# Mutations in a minibinder against a Chryseobacterium phage tail assembly chaperone

## Starting design

The starting design was an 87-residue minibinder that laid two helices across a largely helical surface of its target, the phage tail assembly chaperone protein (TAC) from Chryseobacterium. All structures and binding effects were predicted computationally, and none was measured.

Target sequence: MNHTVLTFNEVQYKAKFGLTVIGQTIKDLNTDLTSFFNEFANNAPLVAPVLIFNSLKKGNPEVEFTLEQVEDMIDEDGGLASPQLKKFLEGFTASIKVDVEPGKQKKAPVKKK

Starting binder sequence: SRRAVEQYRLVNQFYDSMERYLDKYERAVDAEAAAVAAMGGGAAGRAGAASVRDYREWIRELRAVVRKEKRETQEALRRAEEELRRQ

Predicted structure:
């Protein structure tokens, strides 16, 4: 699944997943992909809002989000126990799953994904 | 392929990182639970106990998702590694 829907202040937003969102988050945090994945636990309160912020910007290009707004929305929804934060993390966790076809990797570009 | 193995390992690092985050969060909740228990059974104590239960349920549910995705990825990684060794 390449997105989830987050609800803040009764407004629904599409939070998109993908390499562009991860890449921009890595840039914003001044880190790299390996460190991002390994250090998520050490600084999740900083990392998760930036990831959500970039996911929301990607999914709702007409909305002018700021990082501070996103942090405030999560805090108003319950902070670390926020149902929307949980929903986002569940979707993101599933979204980075590699294609797990059994056996041999498909060769040649016969199929688009 | 070698790329698939690298991708599975990288994604698995994220799942491990998430589990470590949840373990840290749970330890913080356990410390709060101890403080709440010391308050006794009055209104403040009952409210604190309810909050602790909500946090633990949140942690448990997210951990279940992470563990499911990790198991599926580890199985895929094992198969990809075996296929690579046969080449």
């Amino acid at each position: 699944m390449n997105h989830t829907v987050l609800t803040f202040n009764e407004v629904q937003y599409k939070a998109k997943f993908g390499l562009t969102v991860i890449g921009q988050t890595i840039k914003d945090l001044n880190t790299d992909l390996t460190s991002f994945f390994n250090e998520f636990a050490n600084n999740a309160p900083l990392v998760a809002p930036v990831l959500i912020f970039n996911s929301l910007k990607k999914g709702n290009p007409e909305v002018e989000f700021t990082l501070e707004q996103v942090e405030d929305m999560i805090d108003e929804d319950g902070g670390l126990a926020s149902p929307q934060l949980k929903k986002f993390l569940e979707g993101f966790t599933a979204s980075i799953k590699v294609d797990v076809e059994p056996g041999k990797q498909k060769k040649a570009p016969v199929k688009k994904k | 392929s070698r790329r698939a193995v690298e991708q599975y390992r990288l994604v698995n690092q994220f799942y491990d990182s998430m589990e470590r985050y949840l373990d840290k969060y749970e330890r913080a909740v356990d410390a709060e639970a101890a403080a709440v228990a010391a308050m006794g059974g009055g209104a403040a104590g009952r409210a604190g106990a309810a909050s602790v239960r909500d946090y633990r349920e949140w942690i448990r549910e997210l951990r279940a998702v992470v563990r499911k995705e990790k198991r599926e990825t580890q199985e895929a990684l094992r198969r990809a590694e075996e296929e690579l060794r046969r080449q």

On binder helix 1, F14 sat among target F37, F40, F92, T93 and I96, with binder L10, V11, Y15 and M18 covering the surrounding, mostly nonpolar surface. Binder S17 hydrogen-bonded to the target backbone between F37 and A41, and binder Y21 rested against target A44. On helix 2, binder W58 lay against target A81, L85 and K86, while binder E61 formed a salt bridge with target K86, and binder E69 and E72 paired with target K97.

At each step, binder mutations were made in the parent sequence, meaning the best design up to that point, and the variant was compared with it.

## Step 1: Q13H+F14H

The Q13H+F14H variant was predicted to engage the target less strongly than the parent sequence did, and was not kept. Binder Q13 had only grazed target T34, F37 and N38, whereas binder F14 had occupied the pocket lined by target F37, F40 and F92. The variant could not be placed reliably. Histidine is smaller and more polar than phenylalanine and may have suited that pocket poorly, although the two mutations were not separated.

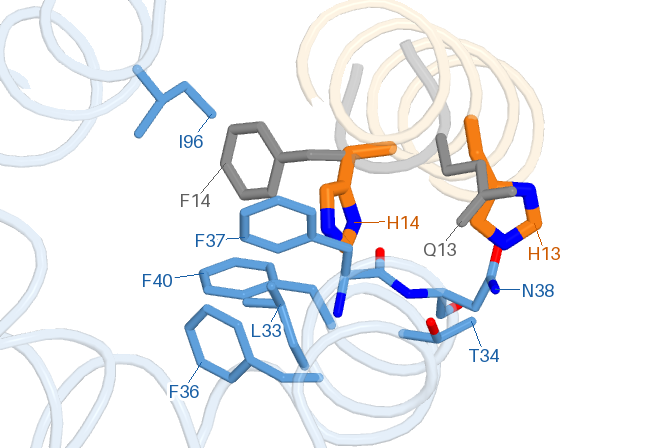
Binder Q13H and F14H laid onto the parent pose near target F37, N38, F40 and I96, with old side chains gray, new ones orange and target residues blue. Only one of the repeated predictions is pictured each time, with dashes for its possible hydrogen bonds; the text follows the consensus of the predictions, so the two can differ.

## Step 2: F14I+E83A

As a result of F14I+E83A, predicted affinity was reduced, and the parent sequence stayed. Binder E83 had made no consistent target contact, which pointed to position 14 as the likelier cause. Isoleucine is hydrophobic but lacks a flat ring to set against target F37, F40 and F92. No dependable pose was available to check this inference.

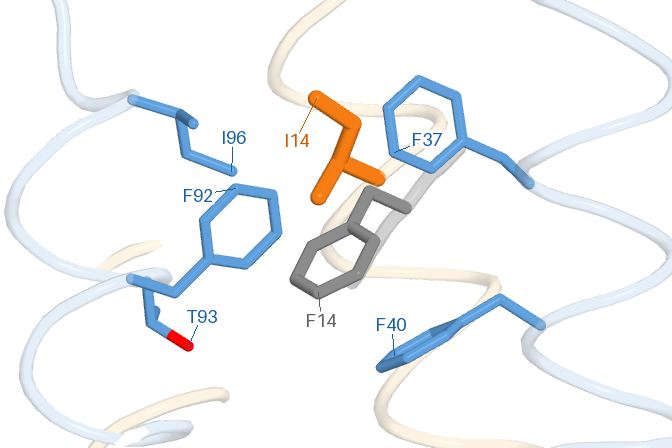
Binder F14I among target F37, F40, F92, T93 and I96.

## Step 3: F14Y+E61L

F14Y+E61L appeared detrimental to predicted binding and was discarded. Tyrosine kept the ring at binder position 14 but added a hydroxyl, which is costly to bury among nonpolar residues. Leucine at binder position 61 removed the charge that had paired with target K86. Either could have been responsible, and the variant's own contacts remained uncertain.

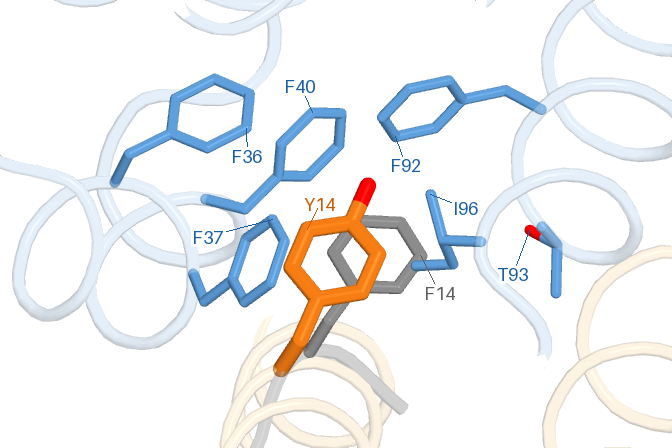
Binder F14Y laid onto the parent pose, with target F36, F37, F40, F92 and I96.

## Step 4: R20H+E72A

R20H+E72A seemed to hurt modelled binding, so the starting design remained the parent sequence. Binder R20 had brushed target N38 and A41, and binder E72 had formed a salt bridge with target K97. Alanine cannot make that bridge, and histidine has less reach than arginine. Without a well-defined complex, the loss could not be assigned to either.

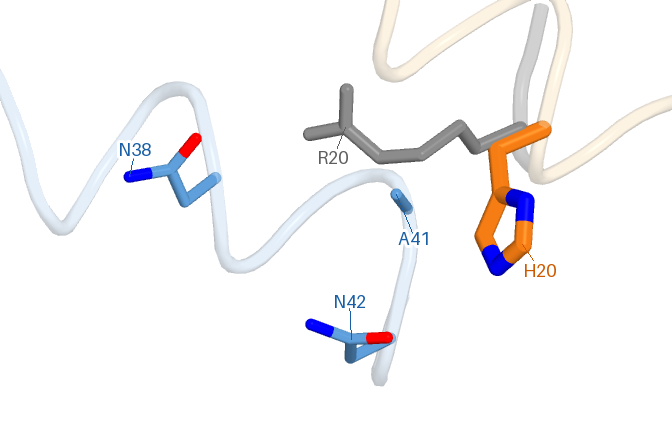
Binder R20H near target N38, A41 and N42.

## Step 5: Y21F+D54H

Under Y21F+D54H, predicted affinity moved sharply upward, and the variant became the parent sequence. Binder F21 kept the contact that tyrosine had made with target A44. Binder H54 hydrogen-bonded to the backbone of target A81, where aspartate had made no lasting contact, and binder W58 gained contact with target L80. Shedding a hydroxyl beside a nonpolar patch and gripping the target loop more closely were both plausible benefits, but neither mutation was tested alone.

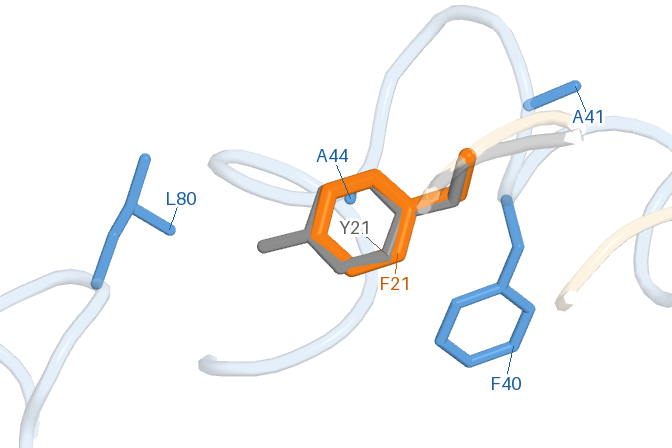
Binder Y21F beside target F40, A41, A44 and L80.

## Step 6: F14A+E72K

The F14A+E72K variant was computed to engage the target far less strongly than the new parent sequence did, and was dropped. It had no trustworthy pose. Alanine at binder position 14 would leave the pocket around target F37, F40 and F92 largely empty. Binder E72 had been only in marginal contact with target K97 in this parent, but a lysine there could have added charge repulsion.

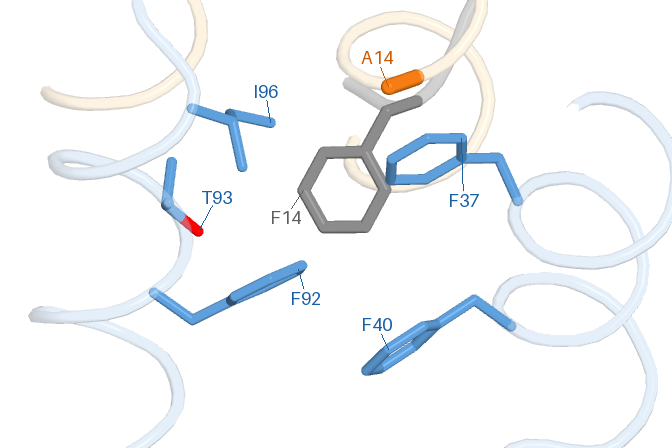
Binder F14A with target F37, F40, F92, T93 and I96.

## Step 7: Y8I+F21S

As a result of Y8I+F21S, much of the predicted affinity was lost, and neither mutation was retained. Binder Y8 had rested against target E101, and binder F21 against target A44. Both rings gave way to smaller side chains, which probably reduced the surface buried along helix 1, although the variant's position on the target was unresolved.

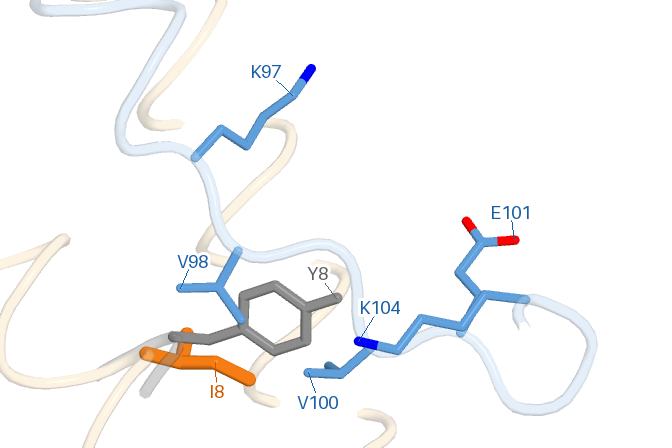
Binder Y8I near target V98, V100 and E101.

## Step 8: L10I+Y25W

L10I+Y25W appeared highly detrimental to computed binding and was set aside. Binder L10 had contacted target L33 and F37, while binder Y25 had lain against target L80 and hydrogen-bonded to its backbone. No reliable arrangement emerged for the variant. Tryptophan is bulkier than tyrosine and lacks its hydroxyl, and isoleucine branches closer to the backbone than leucine, so the fit may have suffered at either site.

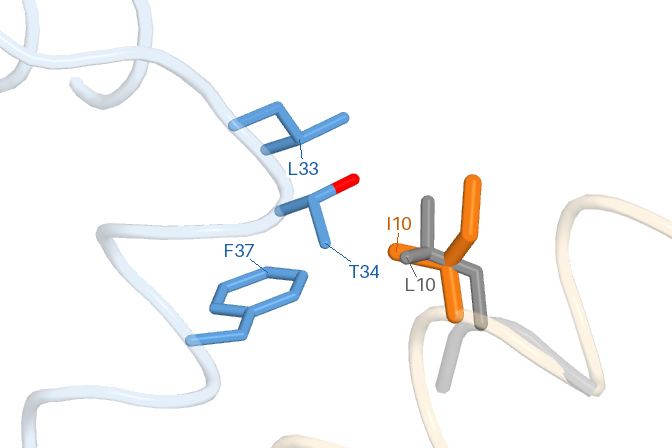
Binder L10I beside target L33, T34 and F37.

## Step 9: Q7R+V65Y

Q7R+V65Y seemed to hurt predicted binding severely, leaving the parent sequence unchanged. Binder Q7 had touched target V100, and binder V65 had sat against target E90. Tyrosine may have been too large where valine met the target helix, and arginine introduced a charge near a nonpolar loop residue. The modelled complex was too uncertain to distinguish these explanations.

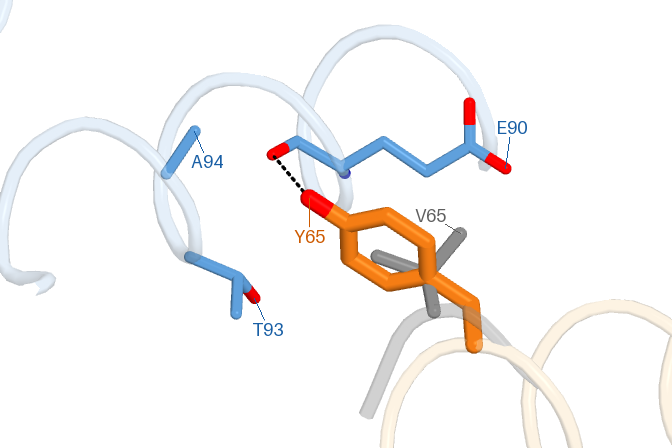
Binder V65Y facing target E90, T93 and A94.

## Step 10: L10I+S17A

Under L10I+S17A, computed affinity moved steeply downward, and the variant, which could not be positioned with confidence, was not kept. Binder S17 had nestled against target N38 and hydrogen-bonded to the backbone of target F37, N38 and A41. Alanine lacks the hydroxyl for such bonds. That loss was a plausible cause, but the accompanying change at binder L10, beside target L33 and F37, could also have contributed.

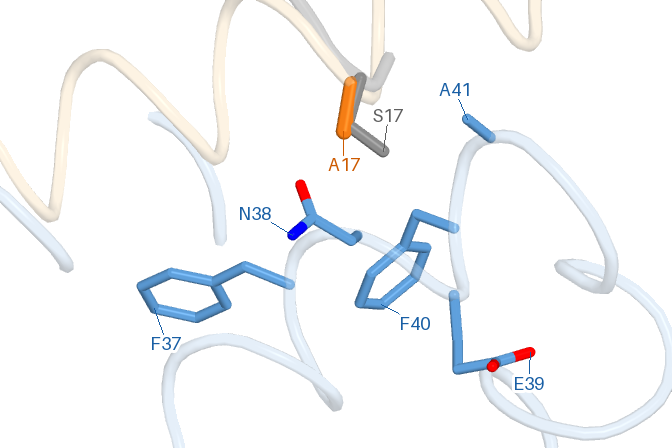
Binder S17A alongside target F37, N38, F40 and A41.

## Step 11: L10V+S17F

The L10V+S17F variant was predicted to engage the target much less strongly than the parent sequence did, and was rejected. Valine shortened the binder side chain that had reached target L33 and F37. Phenylalanine replaced the binder S17 hydroxyl with a large ring, probably too close to the target backbone around N38. Crowding remained an inference because no clear binding mode was obtained.

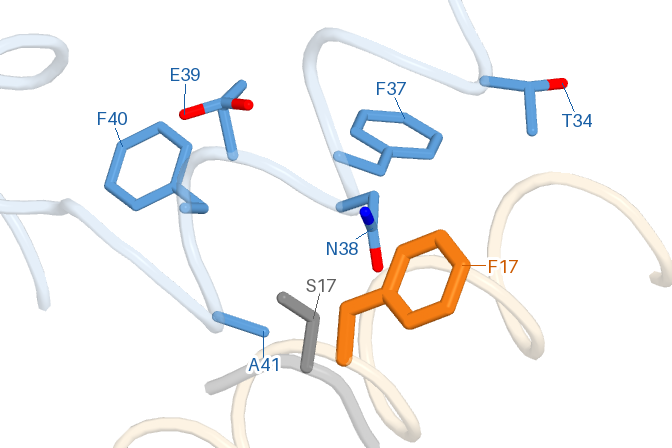
Binder S17F near target T34, F37, N38 and A41.

## Step 12: Q7H+S17L

As a result of Q7H+S17L, modelled affinity fell greatly, and the parent sequence was retained. The variant's placement was doubtful, so the fate of the contact between binder position 7 and target V100 was unknown. Leucine at binder position 17, like alanine and phenylalanine, offered no side-chain hydrogen bond to the target backbone. Losses with small and large replacements alike suggested that the hydroxyl mattered, though each came with a second mutation.

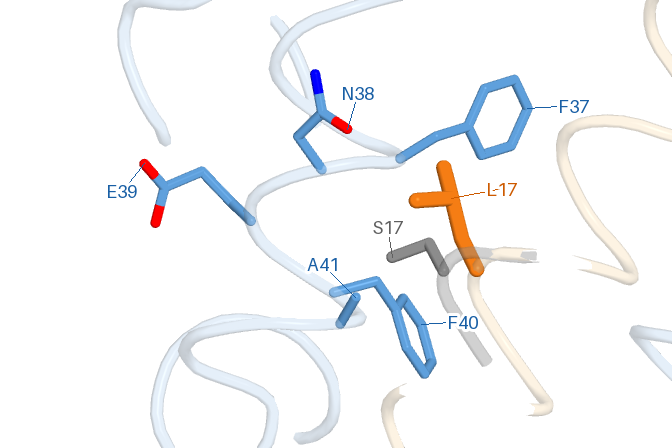
Binder S17L beside target F37, N38, F40 and A41.

## Step 13: A4L+Y55K

A4L+Y55K appeared strongly beneficial to predicted binding and joined Y21F+D54H in the parent sequence. Binder L4 made light contact with target V98, where alanine had made no steady contact, and binder K55 lay against target A81 as tyrosine had. Elsewhere, binder Q13 gained a hydrogen bond to target N38, binder R20 gained one to that residue's backbone, and binder F21 reached target A41. The modest changes at the mutated sites did not explain so large a gain, which may have reflected a closer seating of helix 1.

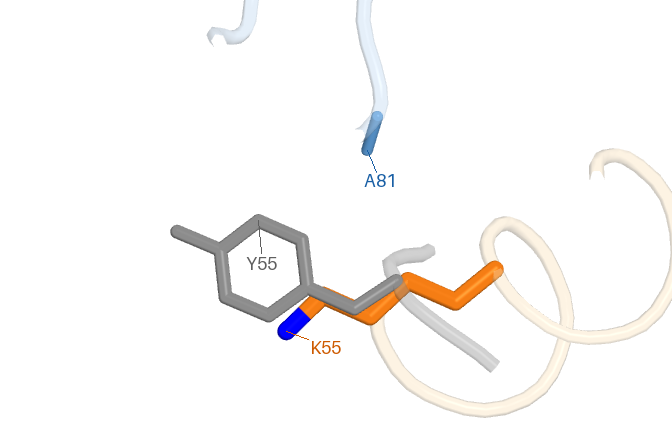
Binder Y55K next to target A81.

## Step 14: F14L+E61Y

F14L+E61Y seemed to hurt computed binding greatly and was not carried forward. Leucine kept binder position 14 hydrophobic but removed the ring that had fitted among target F37, F40 and F92. Tyrosine at binder position 61 gave up the salt bridge with target K86, and any relief of repulsion from target E90 evidently did not offset the combined cost. The new contacts could not be established.

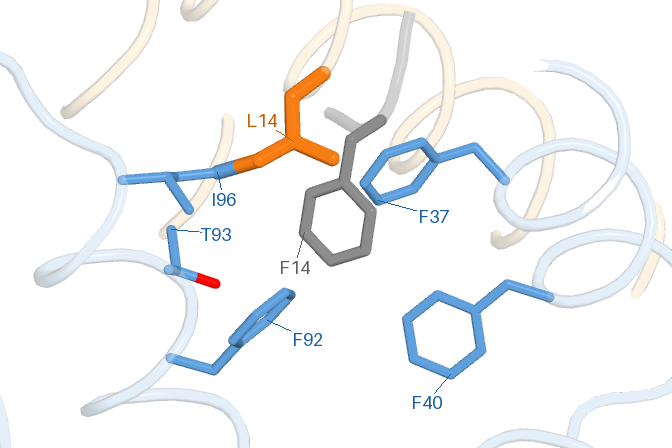
Binder F14L among target F37, F40, F92, T93 and I96.

## Step 15: F14V+M18Q

Under F14V+M18Q, predicted affinity moved downward, and the parent sequence stood. Binder V14 still touched target F37 and I96 but no longer reached F40, F92 or T93. Binder Q18 hydrogen-bonded to target T93, replacing methionine's contacts with target F40 and L89. Binder Q13 and S17 also lost their interactions with target N38. New contacts, including binder Y15 with target I96 and binder W58 with target L89, apparently did not make up for these losses and a less well-filled hydrophobic core.

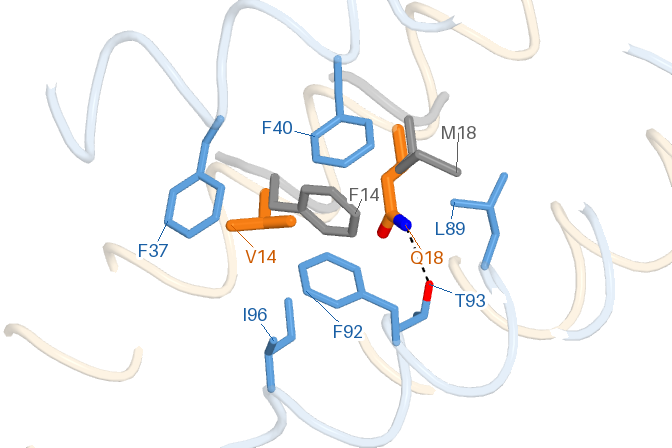
Binder F14V and M18Q with target F37, F40, L89, F92, T93 and I96.

## Step 16: W58N+V65H

The W58N+V65H variant was expected to engage the target far less strongly than the parent sequence did, and was discarded. Binder W58 had spanned target L80, A81, L85 and K86 and hydrogen-bonded to the backbone of target A81 and S82. Asparagine is probably too small to cover that surface. Histidine also added bulk where binder V65 had met target E90 and T93. No credible pose emerged, and the two effects were not separable.

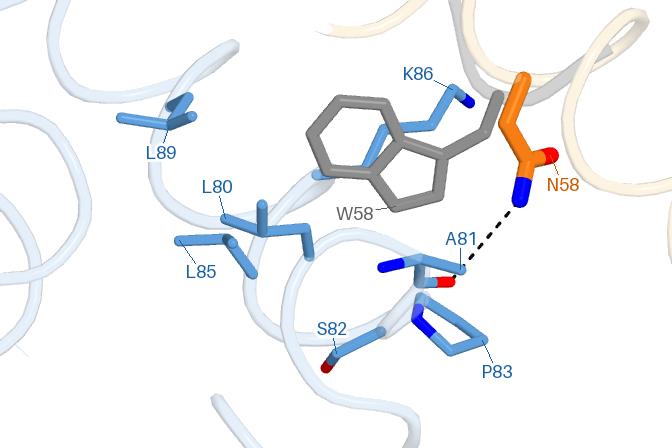
Binder W58N near target L80, A81, S82, L85 and K86.

## Step 17: L10I+Y15N

As a result of L10I+Y15N, predicted affinity dropped sharply, and the variant was not adopted. Binder I10 retained contact with target L33 and F37 but lost T34, and binder N15 only skimmed target T93, against which tyrosine had rested. Binder Q13 lost its hydrogen bond to target N38, and binder S17 its close fit against that residue. Binder R20 exchanged its bond to the backbone of target N38 for one to the side chain and reached target A41, while binder L4 reached target V100. Looser packing around the central pocket may have outweighed these gains. Every variant containing L10I fared much worse, but none isolated it.

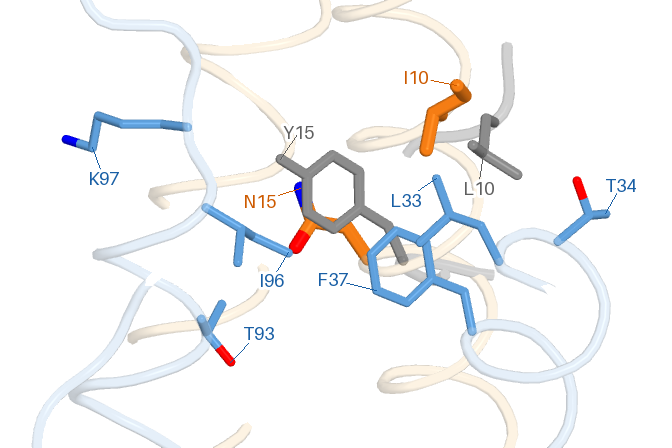
Binder L10I and Y15N with target L33, T34, F37, T93 and I96.

## Final design: A4L+Y21F+D54H+Y55K

The best design overall was the step 13 variant, carrying A4L+Y21F+D54H+Y55K. It was predicted to bind far better than the starting design, and its interface was modelled with confidence.

Final binder sequence: SRRLVEQYRLVNQFYDSMERFLDKYERAVDAEAAAVAAMGGGAAGRAGAASVRHKREWIRELRAVVRKEKRETQEALRRAEEELRRQ

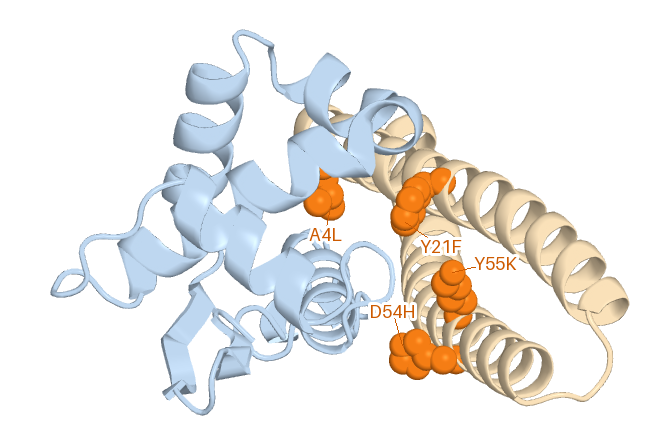
The whole final complex, with the target pale blue, the binder pale orange and side chains that differ from the start shown as orange spheres.

## What the predictions favored

The predictions favored a hydrophobic center built on binder F14, set among target F37, F40, F92, T93 and I96 and flanked by binder L10, Y15 and M18. Beside it, they favored a small hydroxyl-bearing residue, binder S17, against the target backbone, with binder Q13 and R20 hydrogen-bonding to target N38.

At the target loop from L80 to S82, the preferred binder combined the large ring of W58 with a nonpolar F21 and backbone hydrogen bonds from Y25 and H54. It also carried K55 at this loop and L4 near target V98, although their roles were unclear. Along helix 2, it kept a compact V65 and acidic residues facing target K86 and K97.

Because the mutations came in pairs, preferences at individual positions remained inferences. With that limit, the predictions disfavored replacing binder F14 with aliphatic or more polar aromatic residues, removing the S17 hydroxyl, placing a β-branched residue at position 10, shrinking the interface aromatics at 8, 15, 21 or 58, enlarging Y25 or V65, and removing the charges that paired with the target's lysines.